Nanobody design against a Streptomyces winged helix-turn-helix regulator

Target, a transcriptional regulator from an unclassified Streptomyces (possibly one domain of it): MTQETGPVPSVLDPEHPPPGEQPPDLDHCREIHETLTILGDRWSLIIIGQLRDRRLRFGELQRAASGISQRMLTLTLRRLEREGLIARTAYAAVPPRVEYSLTEVGSALLGPALELGRWADTHLDTIRVSRRHYDERLPE

Starting nanobody: QVQLVESGGGLVQAEGSLRLSCLVSGDIGSYIEMGWYRQAPGKQREFVARIWNDGSIDYADSVRGRFTISKDNSKKTLYLQMGSLQPEDTAVYYCRLLSFAEYWGQGTQVTVSS

The predicted pose of the binder on its target:
Amino acid sequence: MTQETGPVPSVLDPEHPPPGEQPPDLDHCREIHETLTILGDRWSLIIIGQLRDRRLRFGELQRAASGISQRMLTLTLRRLEREGLIARTAYAAVPPRVEYSLTEVGSALLGPALELGRWADTHLDTIRVSRRHYDERLPE
Amino acid sequence: QVQLVESGGGLVQAEGSLRLSCLVSGDIGSYIEMGWYRQAPGKQREFVARIWNDGSIDYADSVRGRFTISKDNSKKTLYLQMGSLQPEDTAVYYCRLLSFAEYWGQGTQVTVSS
């Protein structure tokens, strides 16, 4: 039994290739999903929020992101810089002065992130009840 | 269930003063900043002043030197002391809290007559 049940495309149009030439780009989808994990990373979003409309040095960021370790802040800043969401600017000084700021892309992420946060806050009690009900059904 | 309730608005003469209050109710936990924004008729909402959770303060250029933002953690209240008021300061003033989400108050009207 053949798997093909739809009409056979027979029109050749160089500007509109046949449907079989438009499969999902799995590498592209994977890259988008990897980028979106920033929305689930608490420290990344906190750092992005602290840099809205201001430049901060490492120590200032560590104080603003209460509870973050120096190691975690370092890793978070490297990730955000690698993703193009923040810029690291080093000034020639003694001792050297380094500041962090949002890029245009990083600033654009704040709106979507805050909307997702609002959704989560709005539904948190419902989610908590659902988690508790599910966990009470589970054996050990 | 964070709620923000503004008060203290009203009608005031040019060069006058007003003090706005914003009472925060609910468990705010960790936050990034609290602030005041305003919206005049026919204009977009604009930034006025903010206090970051580390105590740093920013003002819009148009209000620097005339307005003072402060907070009282024990009363869970954010304040905006507005001095040397001008007719262009006429707007609805909104309290805002930014954390993992954004919270706004209902607004309080400030009208400055010439």

The site combines helical target residues, including Arg42, Leu45, Ile46, Gly49, Gln50, Ala64, Leu114, Gly117, Arg118 and Asp121, with a charged loop of Arg52, Asp53 and Arg54. The nanobody meets it with CDR1, CDR2 and CDR3. Numbering is sequential along each chain, not by an antibody scheme.

All structures and binding outcomes here are computed, and none has been checked by measurement. Each variant is built on and compared with the incumbent, the best design so far. Changes are always to the nanobody.

Variant 1. What do Glu33Ala in CDR1 and Ala101Leu in CDR3 do together? Result: computed binding goes down, and the starting design stays. Glu33 only grazes target Arg52, while Ala101 rests on target Gly117 and Arg118. Leucine may be too bulky so close to the helix, but the variant has no reliable pose and the changes cannot be separated.

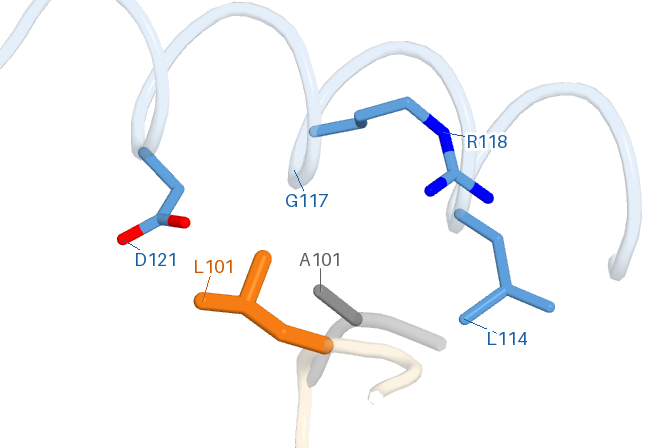
Ala101Leu near target Leu114, Gly117, Arg118 and Asp121, with the old side chain gray, the new one orange and target residues blue. Dashes in these pictures mark polar contacts in a single prediction; the text goes by what most predictions agree on, which may be fewer bonds.

Variant 2. How does Glu33Gly fare with Ser56Lys in CDR2? Result: predicted binding is about the same, so the incumbent stands. Light touches from Glu33 to target Arg52 and from Ser56 to target Arg54 disappear. The nanobody sits differently, with Gly33 making no steady contact and Lys56 near the like charge of target Arg118.

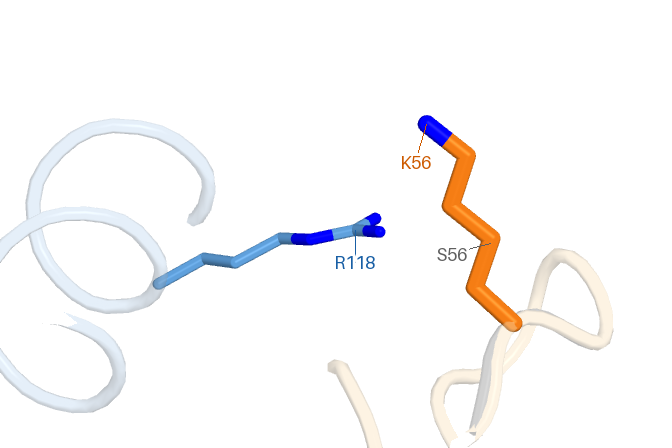
Ser56Lys beside target Arg118, with the old binder laid onto the new pose.

Variant 3. What follows from Tyr103Ile in CDR3? Result: the change is predicted to weaken binding and is dropped. Tyr103 packs against target Asp121 and hydrogen-bonds to it. The variant cannot be placed with confidence, but isoleucine has neither a broad ring nor a side-chain donor, a likely reason.

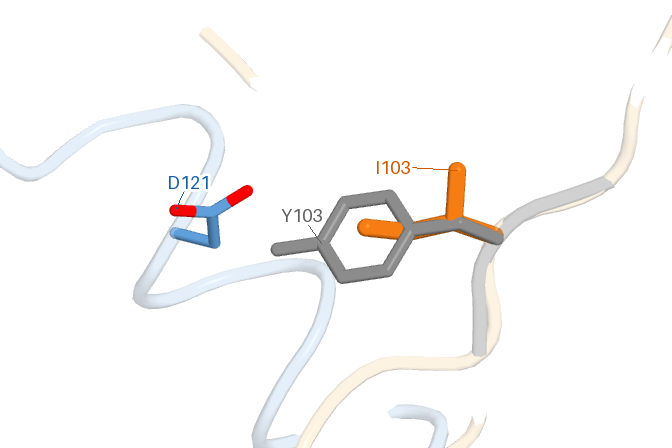
Tyr103Ile near target Asp121, with the variant laid onto the earlier pose.

Variant 4. What is the effect of Phe100Tyr in CDR3? Result: this is a better predicted binder and becomes the incumbent. Phe100 lies against target Asp121, whereas Tyr100 packs on target Arg42 and Ile46. Those side chains probably offer more nonpolar surface than a short, charged aspartate.

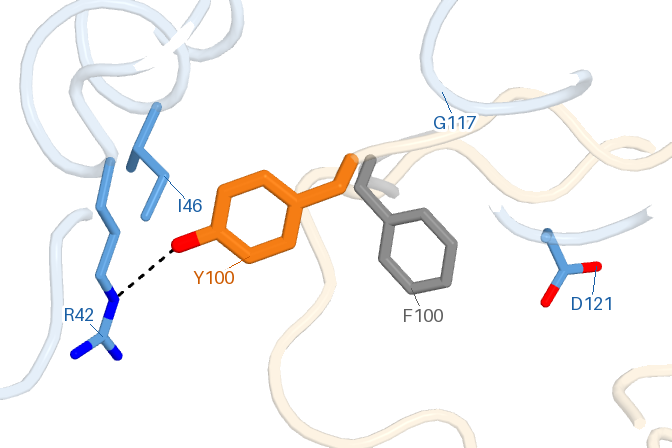
Phe100Tyr among target Arg42, Ile46, Gly117 and Asp121.

Variant 5. How do Tyr100Leu and Tyr103Trp fare as a pair? Result: computed binding goes up, and both carry forward. Position 100 moves from target Arg42 and Ile46 to Leu45, a natural hydrophobic partner for leucine. Tyr103 only packs on target Asp121 in the previous design, while Trp103 also hydrogen-bonds to it, presumably through the ring NH. Either change could account for the gain.

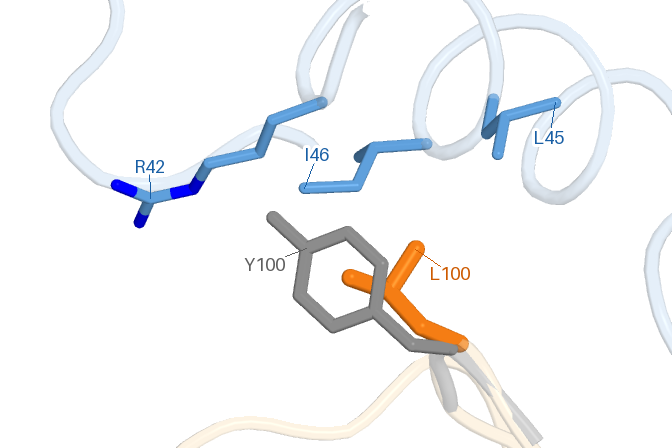
Tyr100Leu with target Arg42, Leu45 and Ile46.

Variant 6. What happens with Ile32Ala and Glu33Arg in CDR1? Result: the pair is predicted to destabilize the complex greatly and is discarded. In the incumbent, Ile32 covers target Gly49 and Gln50, and Glu33 now forms a salt bridge with target Arg52. No dependable pose emerges, though alanine would cover less surface and arginine would turn attraction into repulsion.

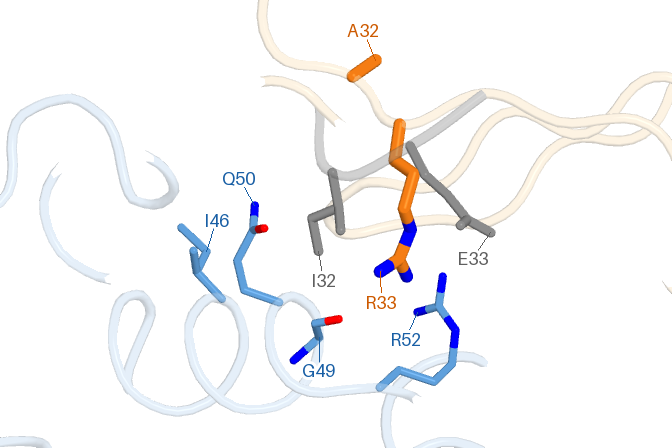
Ile32Ala and Glu33Arg near target Ile46, Gly49, Gln50 and Arg52, with the variant laid onto the earlier pose.

Variant 7. What does Glu102Ser in CDR3 do? Result: computed binding falls sharply, so Glu102 stays. The glutamate forms a salt bridge with target Arg118. The variant's placement is uncertain, but short, neutral serine probably lacks the reach and charge this position needs.

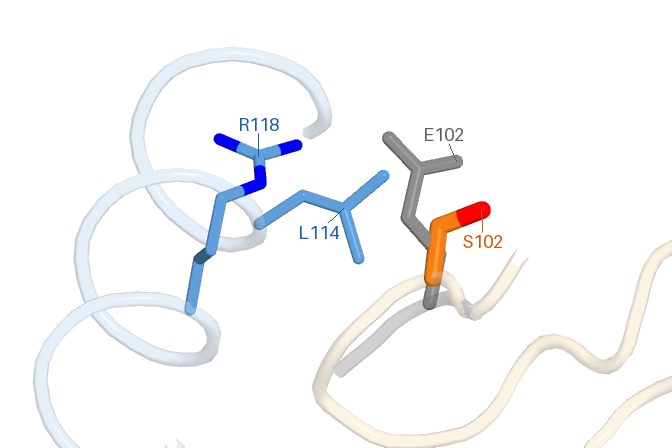
Glu102Ser near target Leu114 and Arg118, with the variant laid onto the earlier pose.

Variant 8. What comes of Asp54Thr in CDR2 with Leu98Ile in CDR3? Result: the pair is predicted to strengthen binding and gives the new incumbent. Nanobody position 54 trades a salt bridge with target Arg54 for packing on target Ala64, which suits threonine's methyl group. Ile98 lies against target Leu114, as Leu98 does. Exposed salt bridges often contribute little, which may make the trade affordable, but neither change is tested alone.

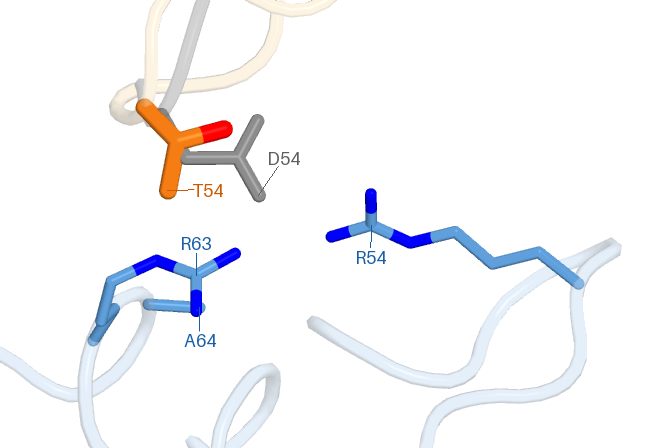
Asp54Thr with target Arg54, Arg63 and Ala64.

Variant 9. How does Ile32Leu combine with Glu33Ala? Result: this is a much poorer predicted binder and is set aside. Alanine cannot keep the salt bridge to target Arg52, and leucine may fit target Gly49 and Gln50 differently from isoleucine. Without a trustworthy pose, both explanations remain open.

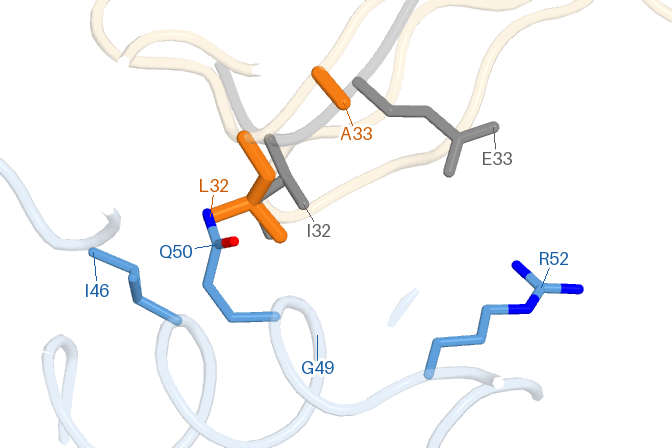
Ile32Leu and Glu33Ala near target Ile46, Gly49, Gln50 and Arg52.

Variant 10. What is the effect of Arg96Leu in CDR3? Result: computed binding is essentially unchanged, and Arg96 is retained. Arg96 sits close to the like-charged target Arg52, which Leu96 merely brushes. The apparent repulsion may cost little, or leucine may give up something that offsets the relief.

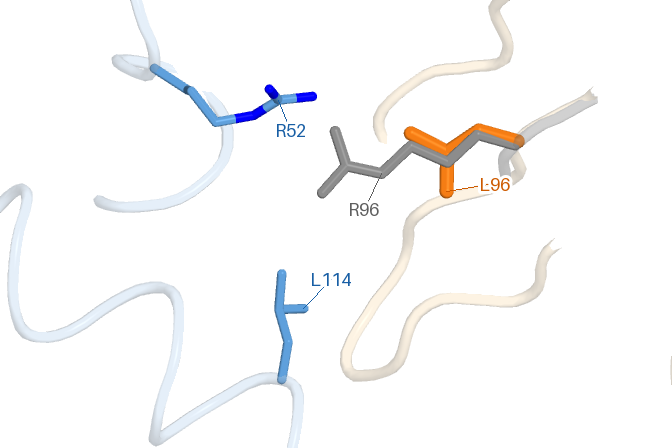
Arg96Leu with target Arg52 and Leu114.

Variant 11. What follows from Ser99Leu in CDR3? Result: the change is predicted to weaken binding severely and is not kept. Both residues hardly touch target Leu114, so direct contacts do not explain this. Neighboring Leu100, however, loses its packing on target Leu45, suggesting that the larger side chain disturbs the loop.

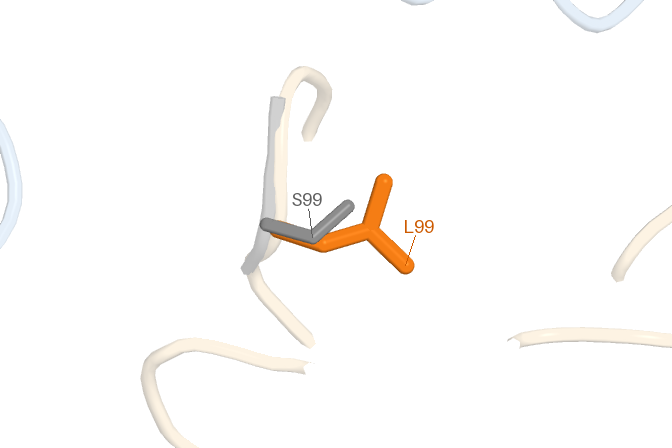
Ser99Leu, with no target residue close enough to be drawn.

Variant 12. What do Leu100Phe and Ala101Gly do together? Result: computed binding goes down, and the incumbent remains. Position 100 leaves target Leu45 for Gly117 and Asp121. Ala101 packs on target Gly117, whereas Gly101 only skims that helix, and Trp103 loses its hydrogen bond to target Asp121. Either change may unsettle CDR3.

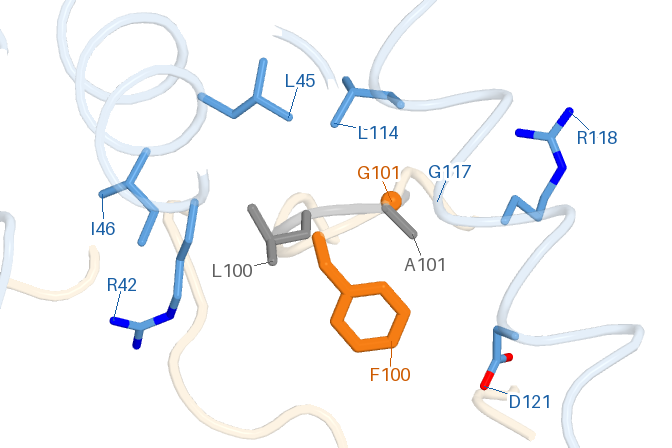
Leu100Phe and Ala101Gly among target Arg42, Leu45, Ile46, Leu114, Gly117, Arg118 and Asp121.

Variant 13. How does Arg50Gly in CDR2 fare with Glu102Leu? Result: the pair is predicted to destabilize the complex markedly, and neither is kept. Arg50, though near target Arg52, forms a salt bridge with target Asp53 that glycine cannot make. Glu102 now packs on target Leu114. Leucine might seem suited to that, but it removes a negative charge from a site rich in arginine. The pose is too uncertain to assign the loss.

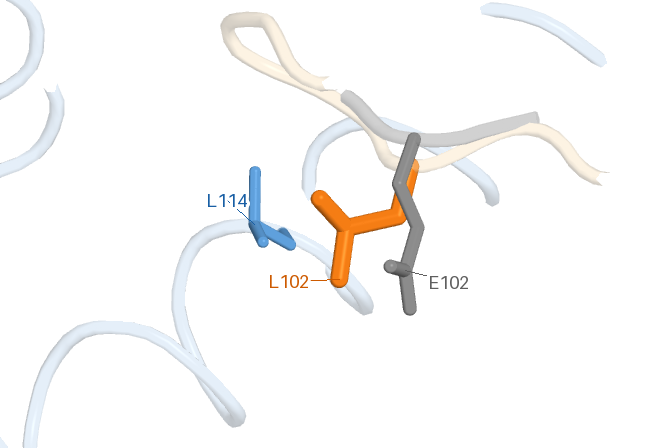
Glu102Leu near target Leu114, with the variant laid onto the earlier pose.

Variant 14. What happens with Asn53Arg and Thr54Tyr in CDR2? Result: computed binding drops steeply, leaving the incumbent in place. Asn53 hydrogen-bonds to target Gln50 and the backbone of target Ala64, and Thr54 packs on that alanine. Much larger side chains may crowd this spot, although no convincing pose is available to show it.

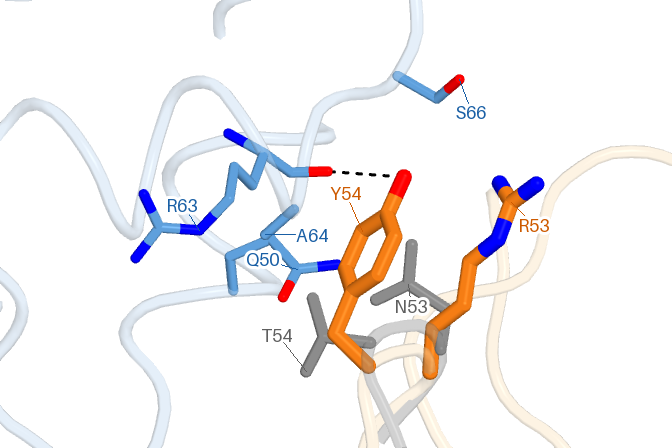
Asn53Arg and Thr54Tyr near target Gln50, Arg63, Ala64 and Ser66.

Variant 15. What comes of Asn53Gln with Ile98Val? Result: this is a far poorer predicted binder and is not adopted. Gln53 loses the hydrogen bonds of Asn53 and only brushes target Arg63, Ala64 and Ser66. Val98 scarcely reaches target Leu114, and Glu102 also loses its packing there. Each change alters a side chain by just one carbon, suggesting that size matters at one or both positions.

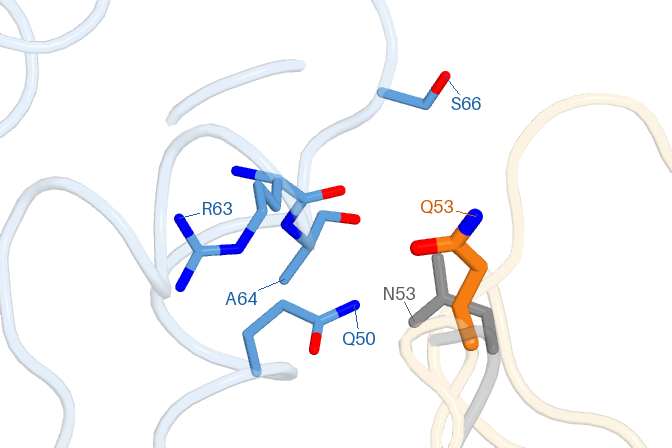
Asn53Gln with target Gln50, Arg63, Ala64 and Ser66.

The best design overall is variant 8, which differs from the start by Asp54Thr, Leu98Ile, Phe100Leu and Tyr103Trp. It is a far better predicted binder than the start, with moderate confidence in its modelled interface.

Final nanobody: QVQLVESGGGLVQAEGSLRLSCLVSGDIGSYIEMGWYRQAPGKQREFVARIWNTGSIDYADSVRGRFTISKDNSKKTLYLQMGSLQPEDTAVYYCRLISLAEWWGQGTQVTVSS

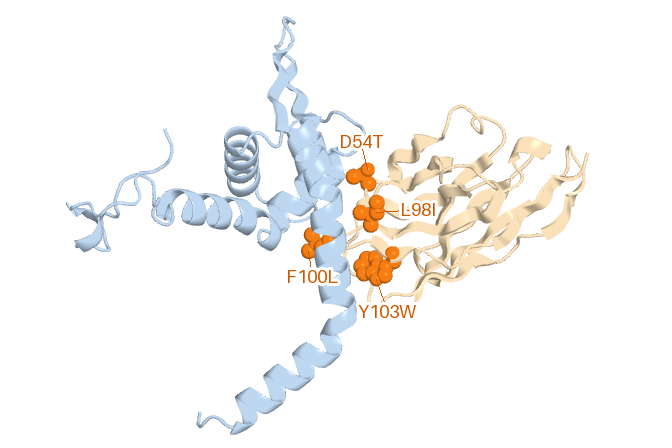
The final complex, with the target pale blue, the binder pale orange and side chains that differ from the start as orange spheres.

What does this target want from a binder? In CDR3, the predictions favor hydrophobic packing from Ile98 on target Leu114 and Leu100 on target Leu45, compact Ala101 against target Gly117, and an aromatic hydrogen-bond donor at 103 for target Asp121. They also favor keeping Ser99 and Glu102, the clearest lessons from single changes.

In CDR1 and CDR2, the favored design has Ile32 over target Gly49 and Gln50, with Trp52, never varied, against target Gln50, Arg52 and Arg54. Glu33 pairs with target Arg52, and Arg50 with target Asp53. Short Asn53 supplies hydrogen bonds, and Thr54 packs beside it on target Ala64.

The predictions argue against leucine at 99, serine at 102 and isoleucine at 103. Less certainly, since the evidence comes from paired changes, they discourage longer side chains at 53, a large ring at 54, shrinking 32 or 98, resizing 101, and breaking the salt bridges at 33 and 50.